# Mutating a nanobody against a bacterial copper-binding protein

The target was a copper-binding protein from a Betaproteobacteria bacterium.

Target sequence: MEMKGVGADKKSEAQSHKGIGTVKKIDPASGKVTIAHGPIATMKWPAMNMTFTVKDKALLGKFSQDKKVEFEFVEQGSDYLITSVK

Starting nanobody, numbered sequentially along the chain: QVQLVETGGGLVQAGGSLRLSCATSGFTLSNAKYGWYRQAPGKERELVASIIHGGYKRYADSVKGRFTISRDNAKNTISLEMNSLKPDDTAVYYCNIKDLDSPDGSNWGQGTQVTVSS

The predicted pose of the binder on its target:
Amino acid sequence: MEMKGVGADKKSEAQSHKGIGTVKKIDPASGKVTIAHGPIATMKWPAMNMTFTVKDKALLGKFSQDKKVEFEFVEQGSDYLITSVK
Amino acid sequence: QVQLVETGGGLVQAGGSLRLSCATSGFTLSNAKYGWYRQAPGKERELVASIIHGGYKRYADSVKGRFTISRDNAKNTISLEMNSLKPDDTAVYYCNIKDLDSPDGSNWGQGTQVTVSS
């Protein structure tokens, strides 16, 4: 039995972006993390501070004030949603 | 007033130009993303251009080199200058403001129609 899922609902899939930076602020109640990150070429962003959304509480727990992190995010709707961190 | 209103849409021939504008008064945000999105019939709404604090801009690949987003803080407006328009640019164009510090707070306009005839 063959599953034909190719091409379905893939017209607007979110591209993953990678960043490296230092955590400047964490708001656990809103799930917001502000990161002073280096350049992110796929977004054409220079080094700057940017606020990201983290919806997964376990993932949010991996952020600490002033820690350097490597993270991935997607632009989902108008939000920048972190999908992984190390 | 929190309602965003787009202006400047209309009918234009291929190769022509339009300038869309959106008043953003009533919003005082230190960490905002301003954007133009479009939705063609039968398609999902897509990002056309955005601008974040610091003035950094992002464009969809399909409009790079033809469209320019700008923001005027003194007039509280965002604009989309559209040049070299193609029939594929036909869509309803929406202005959007997102407070990046808020779990919610995205604000959308009612949309303005842009129709590009060949």
């Amino acid at each position: 039995m063959e599953m034909k899922g190719v091409g379905a609902d893939k017209k607007s899939e979110a591209q993953s972006h990678k960043g490296i930076g230092t955590v400047k602020k964490i708001d656990p109640a809103s799930g917001k993390v502000t990161i002073a990150h280096g350049p992110i070429a796929t977004m054409k962003w220079p080094a700057m501070n940017m606020t990201f959304t983290v919806k997964d509480k376990a993932l949010l727990g991996k952020f600490s004030q002033d820690k350097k992190v490597e993270f991935e995010f997607v632009e989902q709707g108008s939000d920048y949603l972190i999908t992984s961190v190390k | 007033q929190v309602q965003l209103v787009e202006t400047g849409g209309g009918l234009v021939q291929a190769g022509g130009s339009l300038r869309l504008s959106c008043a953003t008064s009533g919003f005082t945000l230190s960490n905002a993303k301003y954007g133009w999105y479009r939705q063609a019939p039968g398609k999902e709404r897509e990002l056309v251009a955005s601008i974040i604090h610091g003035g950094y801009k992002r464009y969809a690949d399909s409009v790079k080199g033809r469209f320019t987003i700008s923001r005027d803080n003194a007039k509280n407006t965002i604009s989309l200058e559209m040049n070299s328009l193609k029939p594929d640019d036909t869509a309803v164009y929406y202005c959007n403001i997102k407070d990046l510090d808020s779990p919610d707070g995205s604000n959308w306009g009612q949309g303005t129609q842009v129709t590009v005839s060949s």

All structures and outcomes were computed rather than measured, with each effect judged by comparing predicted interfaces.

## Mutant 1: I52Y/K98N/L100Q

Following I52Y/K98N/L100Q, the binder was predicted to bind more weakly than its parent, the best design so far and here the starting nanobody. In CDR2, Ile52 had rested against target Trp45, Met48 and Met50. In CDR3, Leu100 had lain against target Met50 and Tyr80, while Lys98 formed a salt bridge with target Asp79. The mutant had no reliable pose and was dropped. Crowding by tyrosine, loss of the charge pair or a polar glutamine on a hydrophobic surface could each have contributed.

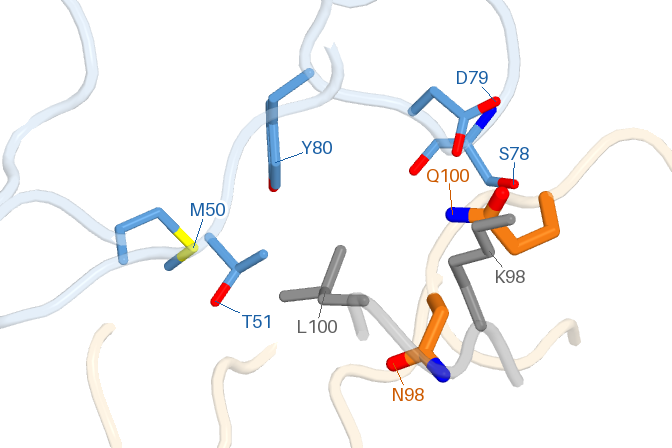
L100Q and K98N overlaid on the parent's pose near target Met50, Thr51, Ser78, Asp79 and Tyr80, with old side chains gray, new ones orange and target residues blue. Dashes in these pictures mark polar contacts in a single prediction; a bond that most other predictions lack is treated as absent in the text.

## Mutant 2: S30T/D104K/G105P

The S30T/D104K/G105P change was predicted to help binding. Neither position 30 in CDR1 nor positions 104 and 105 in CDR3 touched the target consistently, before or after, so contacts did not explain the gain. Proline restricts a backbone far more than glycine and may have steadied CDR3, but its effect could not be separated from the charge reversal or the threonine. This mutant became the parent.

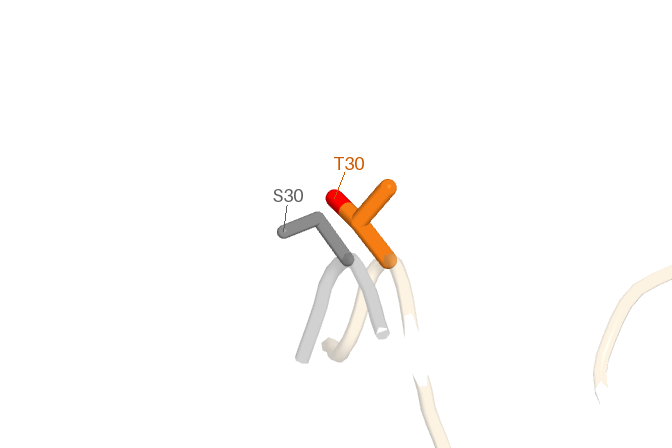
S30T, with no target residue close enough to be drawn.

## Mutant 3: K33S/Y56V/K98Q

The predicted effect of K33S/Y56V/K98Q on binding was strongly detrimental. Lys33 in CDR1 had paired with target Glu75 and leaned on target Tyr80, while Tyr56 in CDR2 covered target Pro46 and Met48. With Lys98 also replaced, the binder gave up two salt-bridging lysines and a broad aromatic ring at once, which plausibly explained why no dependable pose emerged. The parent was kept.

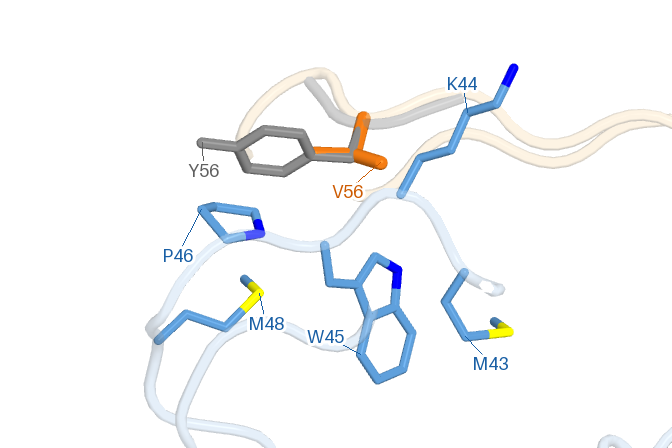
Y56V overlaid on the parent's pose near target Met43, Lys44, Trp45, Pro46 and Met48.

## Mutant 4: L29F/P103A

Carrying L29F/P103A, the binder was expected to bind far worse than the parent. Leu29 in CDR1 had made no lasting target contact, and Pro103 in CDR3 had sat against target Ser30, in a loop. The mutant could not be placed with confidence and was discarded. That small contact hardly accounted for so large a loss, and altered loop shapes were only a possible explanation.

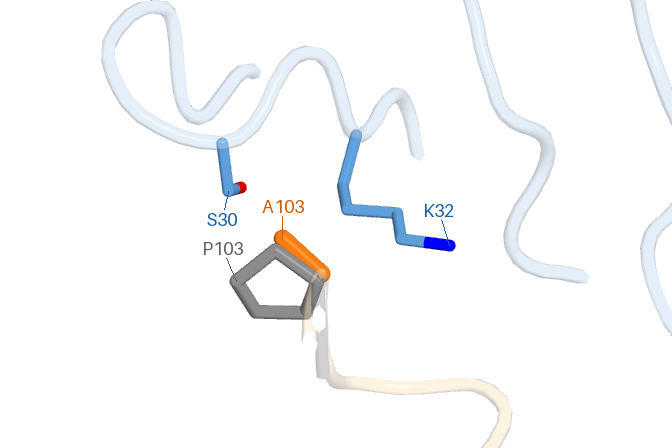
P103A overlaid on the parent's pose beside target Ser30 and Lys32.

## Mutant 5: K33S/P103A

Following K33S/P103A, modelled binding was weaker. The short Ser33 kept neither of the lysine's contacts with target Glu75 and Tyr80. The pose shifted, and Ala103 settled against target Asp27 and Lys32. Binder Asn31 took over from His53 in hydrogen bonding to the backbone of target Asn49, and binder Tyr37 reached target Ser78. However, binder His53 and Tyr56 lost their packing on target Met50 and Met48, respectively. The new contacts apparently did not repay the losses, and the parent stayed.

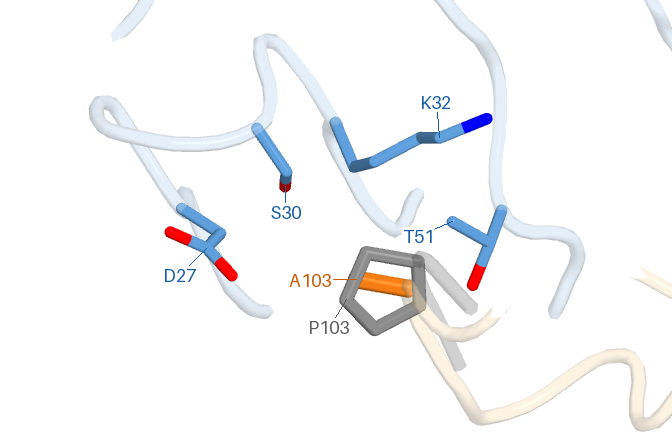
P103A near target Asp27, Ser30, Lys32 and Thr51, with the parent overlaid on the mutant's pose.

## Mutant 6: K33I/I52V

The K33I/I52V change was predicted to hurt binding severely. Isoleucine at binder position 33 could not replace the salt bridge to target Glu75. Valine at 52 offered one carbon less to the hydrophobic patch of target Trp45, Met48, Met50 and Tyr80. Either could have undermined the interface, but without a trustworthy pose the cause remained open. Neither mutation was kept.

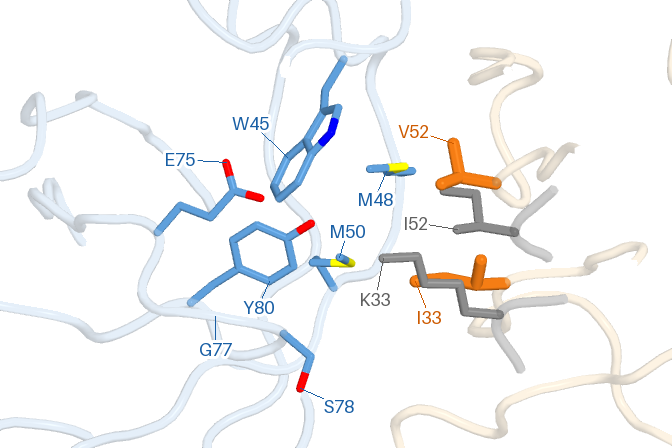
I52V and K33I near target Trp45, Met48, Met50, Glu75 and Tyr80.

## Mutant 7: S50L/K98R/S102N

The computed effect of S50L/K98R/S102N on binding was detrimental. Arg98 preserved the salt bridge to target Asp79 and the packing on target Ser78, without the lysine's closeness to positively charged target Lys32. Leu50 in CDR2 and Asn102 in CDR3 lost the serines' faint contacts with target Glu75 and Lys32.

Elsewhere, binder Lys33 gained hydrogen bonds, but Tyr56 left target Met48, Arg58 left target Met43, and Leu100 lost its backbone hydrogen bond to target Lys32. These losses may have outweighed the preserved charge pair. The parent was retained.

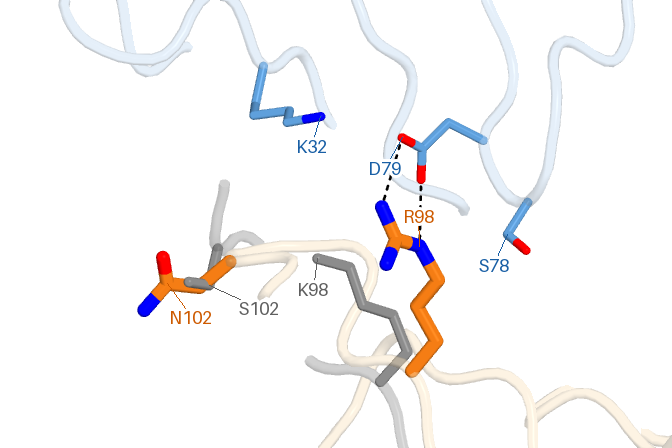
K98R and S102N near target Lys32, Ser78 and Asp79.

## Mutant 8: I52G/Y56V/D101W

Carrying I52G/Y56V/D101W, the binder was predicted to bind much worse than the parent. The two CDR2 mutations stripped away much of the bulk that had covered target Trp45, Pro46, Met48 and Met50. In CDR3, a large tryptophan replaced Asp101, which had hydrogen bonded to target Thr51. No convincing pose was found, perhaps because one part of the interface was hollowed out while another was crowded. The mutant was set aside.

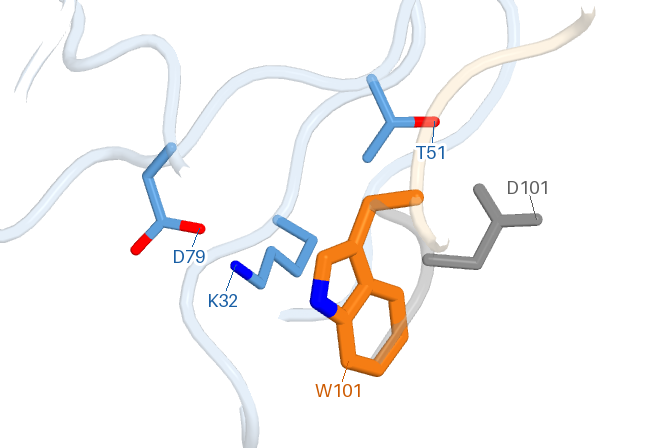
D101W near target Lys32, Thr51 and Asp79.

## Mutant 9: A32Y/P103A

Following A32Y/P103A, the binder was expected to bind far more weakly. Ala32 in CDR1 had no regular partner on the target, and Pro103 had touched only target Ser30. The pose became uncertain, and these sparse contacts did not reveal why. The parent was unchanged.

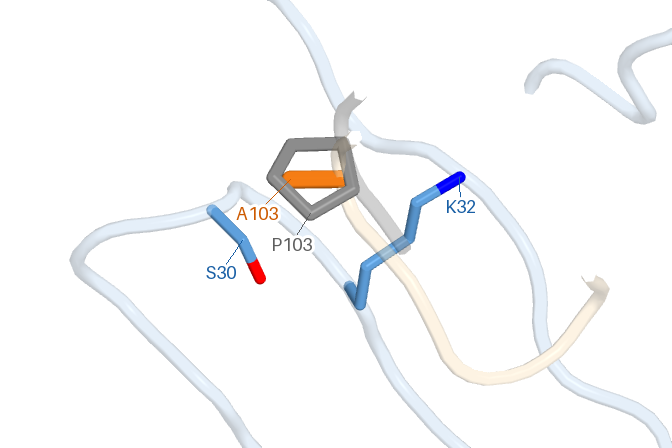
P103A overlaid on the parent's pose next to target Ser30 and Lys32.

## Mutant 10: S50T/Y56W/S102G

The S50T/Y56W/S102G change hurt predicted binding greatly. The binder's two serines had only grazed target Glu75 and Lys32, whereas Tyr56 had packed against target Pro46 and Met48. Tryptophan is aromatic too, but its larger ring may have fitted poorly, and glycine may have loosened CDR3. No reliable pose was available to test either idea, and the mutant was dropped.

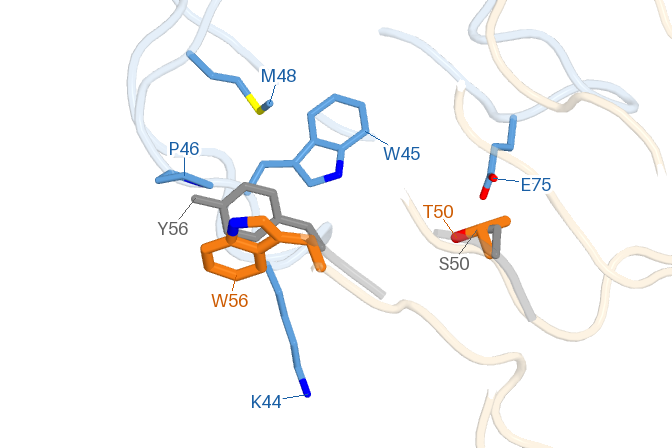
Y56W and S50T overlaid on the parent's pose near target Trp45, Pro46, Met48 and Glu75.

## Mutant 11: G55R/P103A

The predicted effect of G55R/P103A on binding was strongly favorable. Position 55 in CDR2 made no steady target contact as glycine or arginine. As in mutant 5, the pose shifted, Ala103 packed against target Asp27 and Lys32, and binder Asn31 bonded to the backbone of target Asn49 while His53 lost its hold. This time binder Lys33 was present, and it traded its salt bridge with target Glu75 for hydrogen bonds to target Tyr80 and the backbone of target Ser78.

Those bonds may have secured the shifted pose. P103A had also appeared in three weaker mutants, so the credit belonged to the pair, which was carried into the new parent.

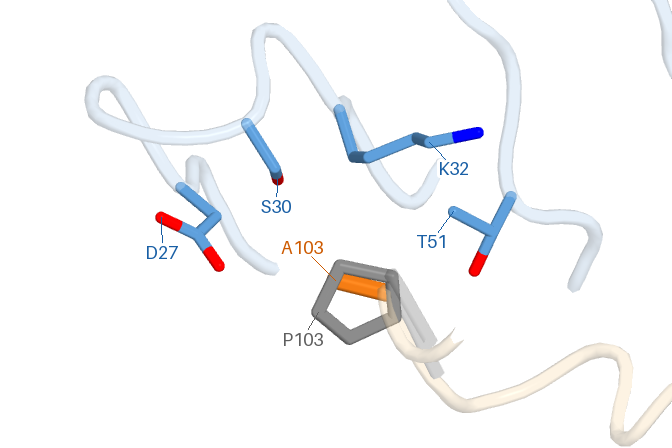
P103A near target Asp27, Ser30, Lys32 and Thr51, with the previous parent overlaid on the mutant's pose.

## Mutant 12: D101G/K104D

Carrying D101G/K104D, the binder was computed to bind worse than the parent. Asp101 now hydrogen bonded to target Asn49, and glycine exchanged that for a backbone bond to target Thr51. Binder Leu100 gained contact with target Met48, but Ala103 lost target Asp27. Position 104 stayed out of contact on returning to aspartate. A more flexible CDR3 or its altered charge distribution might have been responsible. Both mutations were discarded.

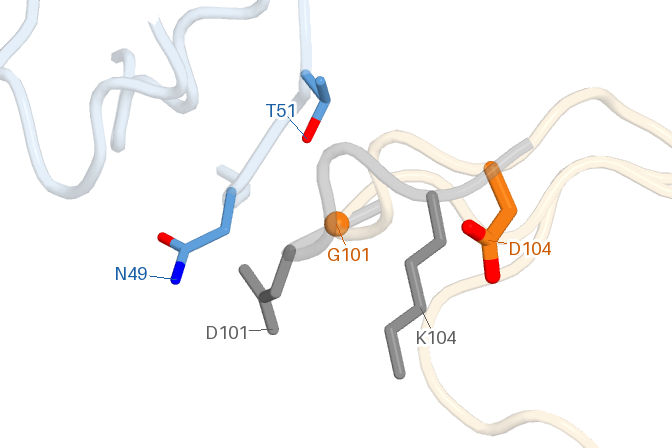
D101G and K104D, shown with target Asn49 and Thr51.

## Mutant 13: L29F/Y34E

Following L29F/Y34E, the binder was predicted to bind more strongly. Neither CDR1 position held a steady target contact before or after, so any benefit was presumably indirect. L29F had been part of a large loss in mutant 4, with a different parent and companion mutation, a reminder that a combined result does not settle the value of one residue. This mutant became the parent.

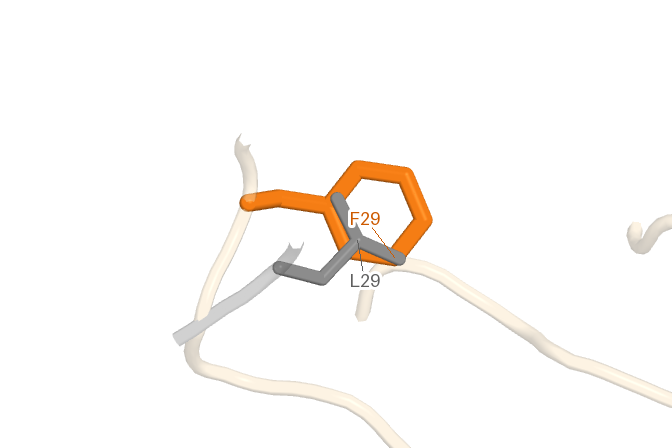
L29F, with no target residue near enough to be shown.

## Mutant 14: A32Y/H53N/S106G

The A32Y/H53N/S106G change was expected to help binding. Tyr32, like the alanine before it, made no consistent target contact, and Asn53 in CDR2 gave up a marginal contact with target Met48. In CDR3, Gly106 lost the serine's hydrogen bond to target Ser78, while Lys98 gained one to that residue's backbone. Removing the hydroxyl may have let the lysine settle against this target loop, although no mutation was isolated. All three were carried forward.

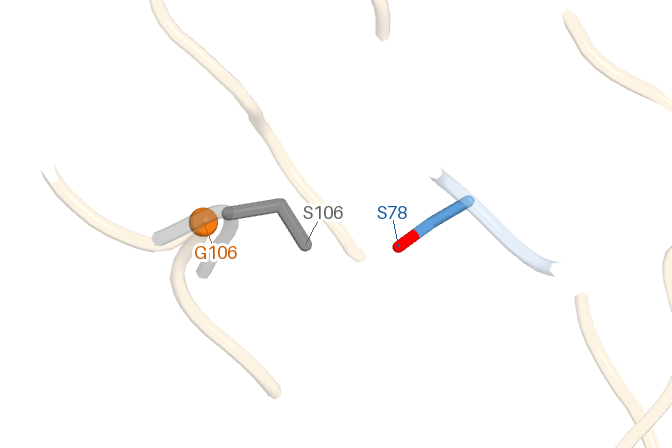
S106G beside target Ser78.

## Mutant 15: I52N/Y56F/R58V

The modelled effect of I52N/Y56F/R58V on binding was severely detrimental. In the parent's CDR2, Ile52 lay against target Trp45 and Tyr56 against target Pro46. Arg58 both packed on the target's helical Met43 and paired with target Glu75. Asparagine is a poor match for a hydrophobic surface, and valine has neither arginine's reach nor its charge, which could explain the lack of a credible pose. The parent was kept.

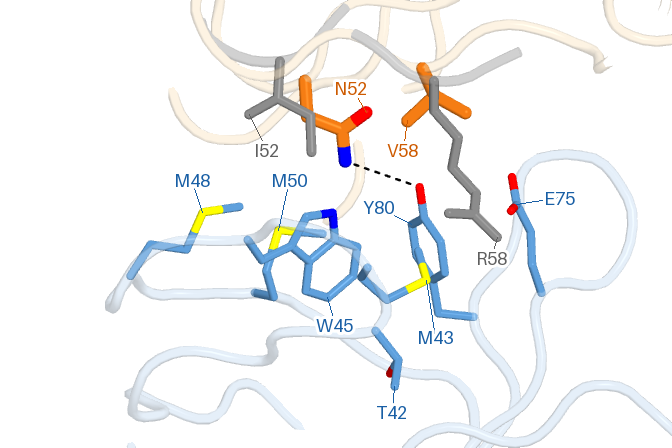
R58V and I52N near target Met43, Trp45, Met48, Met50, Glu75 and Tyr80.

## Mutant 16: Y56D/K98S/D101W

Carrying Y56D/K98S/D101W, the binder was predicted to bind far worse than the parent. Aspartate replaced the ring on target Pro46 with a charge. Serine removed the lysine that had engaged target Asp79 and Ser78. Tryptophan replaced Asp101, which had bonded to target Asn49 and, through its backbone, to target Lys25. With three contact sites disturbed and no dependable pose, no single cause could be assigned. The mutant was dropped.

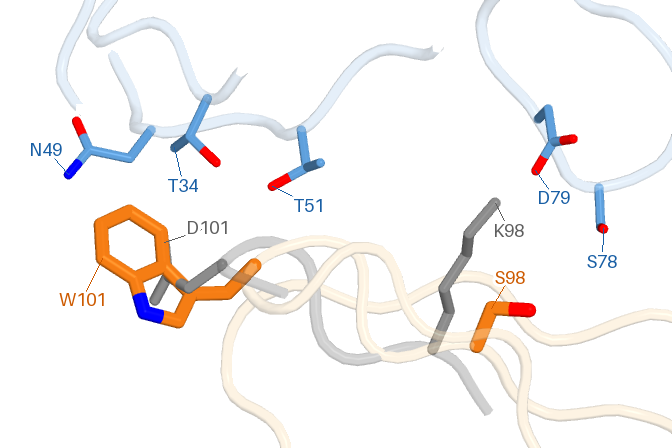
D101W and K98S near target Thr34, Asn49, Thr51, Ser78 and Asp79.

## Mutant 17: Y56F/R58H/D101E

Following Y56F/R58H/D101E, predicted binding was much weaker. Phe56 still packed on target Pro46, so that contact did not require the hydroxyl. The shorter, mostly neutral His58 only brushed target Met43 and lost the salt bridge to target Glu75. Glu101 lay against target Asn49 and made a backbone bond to target Thr51, but lost both of the aspartate's hydrogen bonds.

Binder Lys33 returned to target Glu75, giving up the backbone of target Ser78, and binder Asn31 lost its bond to target Asn49. New packing on target Met48 apparently could not make up for this disrupted polar network. The parent stayed.

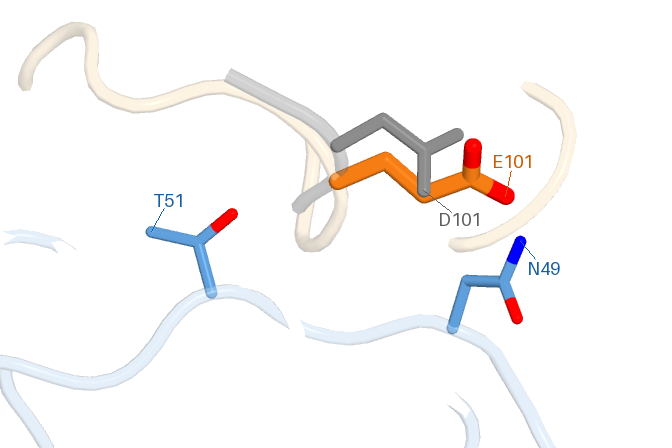
D101E beside target Asn49 and Thr51.

## Mutant 18: K33Y/I52V/A103S

The K33Y/I52V/A103S change was predicted to hurt binding badly. Tyrosine replaced the flexible lysine that had bonded to target Ser78 and Tyr80, valine shortened the side chain on target Trp45, and serine added a hydroxyl where alanine had packed against target Asp27 and Lys32. Any of these could have spoiled the fit, and the pose was too uncertain to tell. The parent was retained.

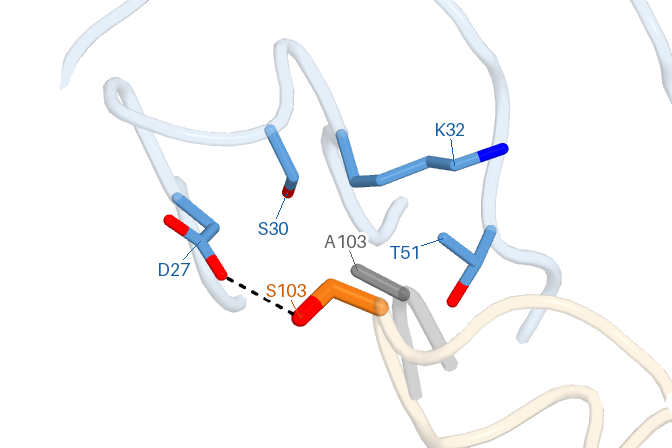
A103S near target Asp27, Ser30, Lys32 and Thr51.

## The best design and what the target favors

Mutant 14 was the best design, with a confidently modelled interface and predicted binding far better than at the start. It carried L29F/S30T/A32Y/Y34E/H53N/G55R/P103A/D104K/G105P/S106G.

Final sequence: QVQLVETGGGLVQAGGSLRLSCATSGFTFTNYKEGWYRQAPGKERELVASIINGRYKRYADSVKGRFTISRDNAKNTISLEMNSLKPDDTAVYYCNIKDLDSAKPGNWGQGTQVTVSS

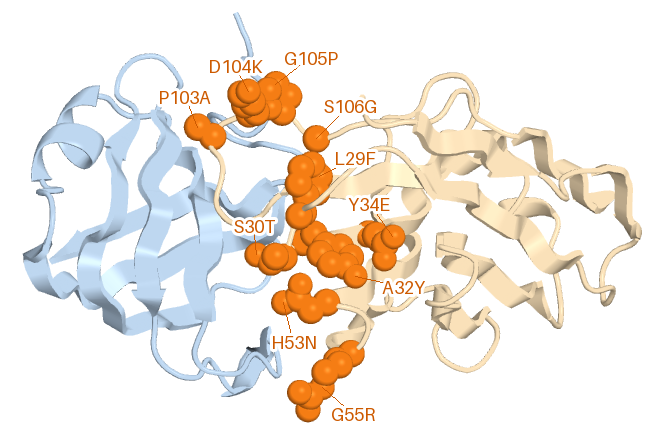
The whole final complex, with the target pale blue, the binder pale orange and side chains that differ from the start as orange spheres.

The predictions favored keeping the main contact residues and varying their surroundings. Of the retained mutations, only Ala103 steadily touched the target in the final complex. Every mutant combined several changes, so preferences at single positions remained inferences.

The target's hydrophobic surface was best matched by a branched aliphatic Ile52 on target Trp45, an aromatic Tyr56 on target Pro46 and an aliphatic Leu100 on target Met50. Its acidic residues favored long, positive side chains, with binder Arg58 at target Glu75 and binder Lys98 at target Asp79, despite nearby target Lys32. Binder Lys33 donated hydrogen bonds to target Ser78 and Tyr80, while framework Tyr37 and Trp108 packed around target Ser78.

Along the target's strands, the predictions favored short polar side chains, binder Asn31 and Asp101, at target Asn49, with the backbone of binder Leu100 bonding to target Thr51. A small Ala103 suited target Asp27 and Lys32, though only in some combinations.

The predictions argued against removing the positive charges at binder positions 33, 58 and 98, resizing or polarizing the hydrophobic residues at 52, 56 and 100, and replacing Asp101 with a larger residue or glycine.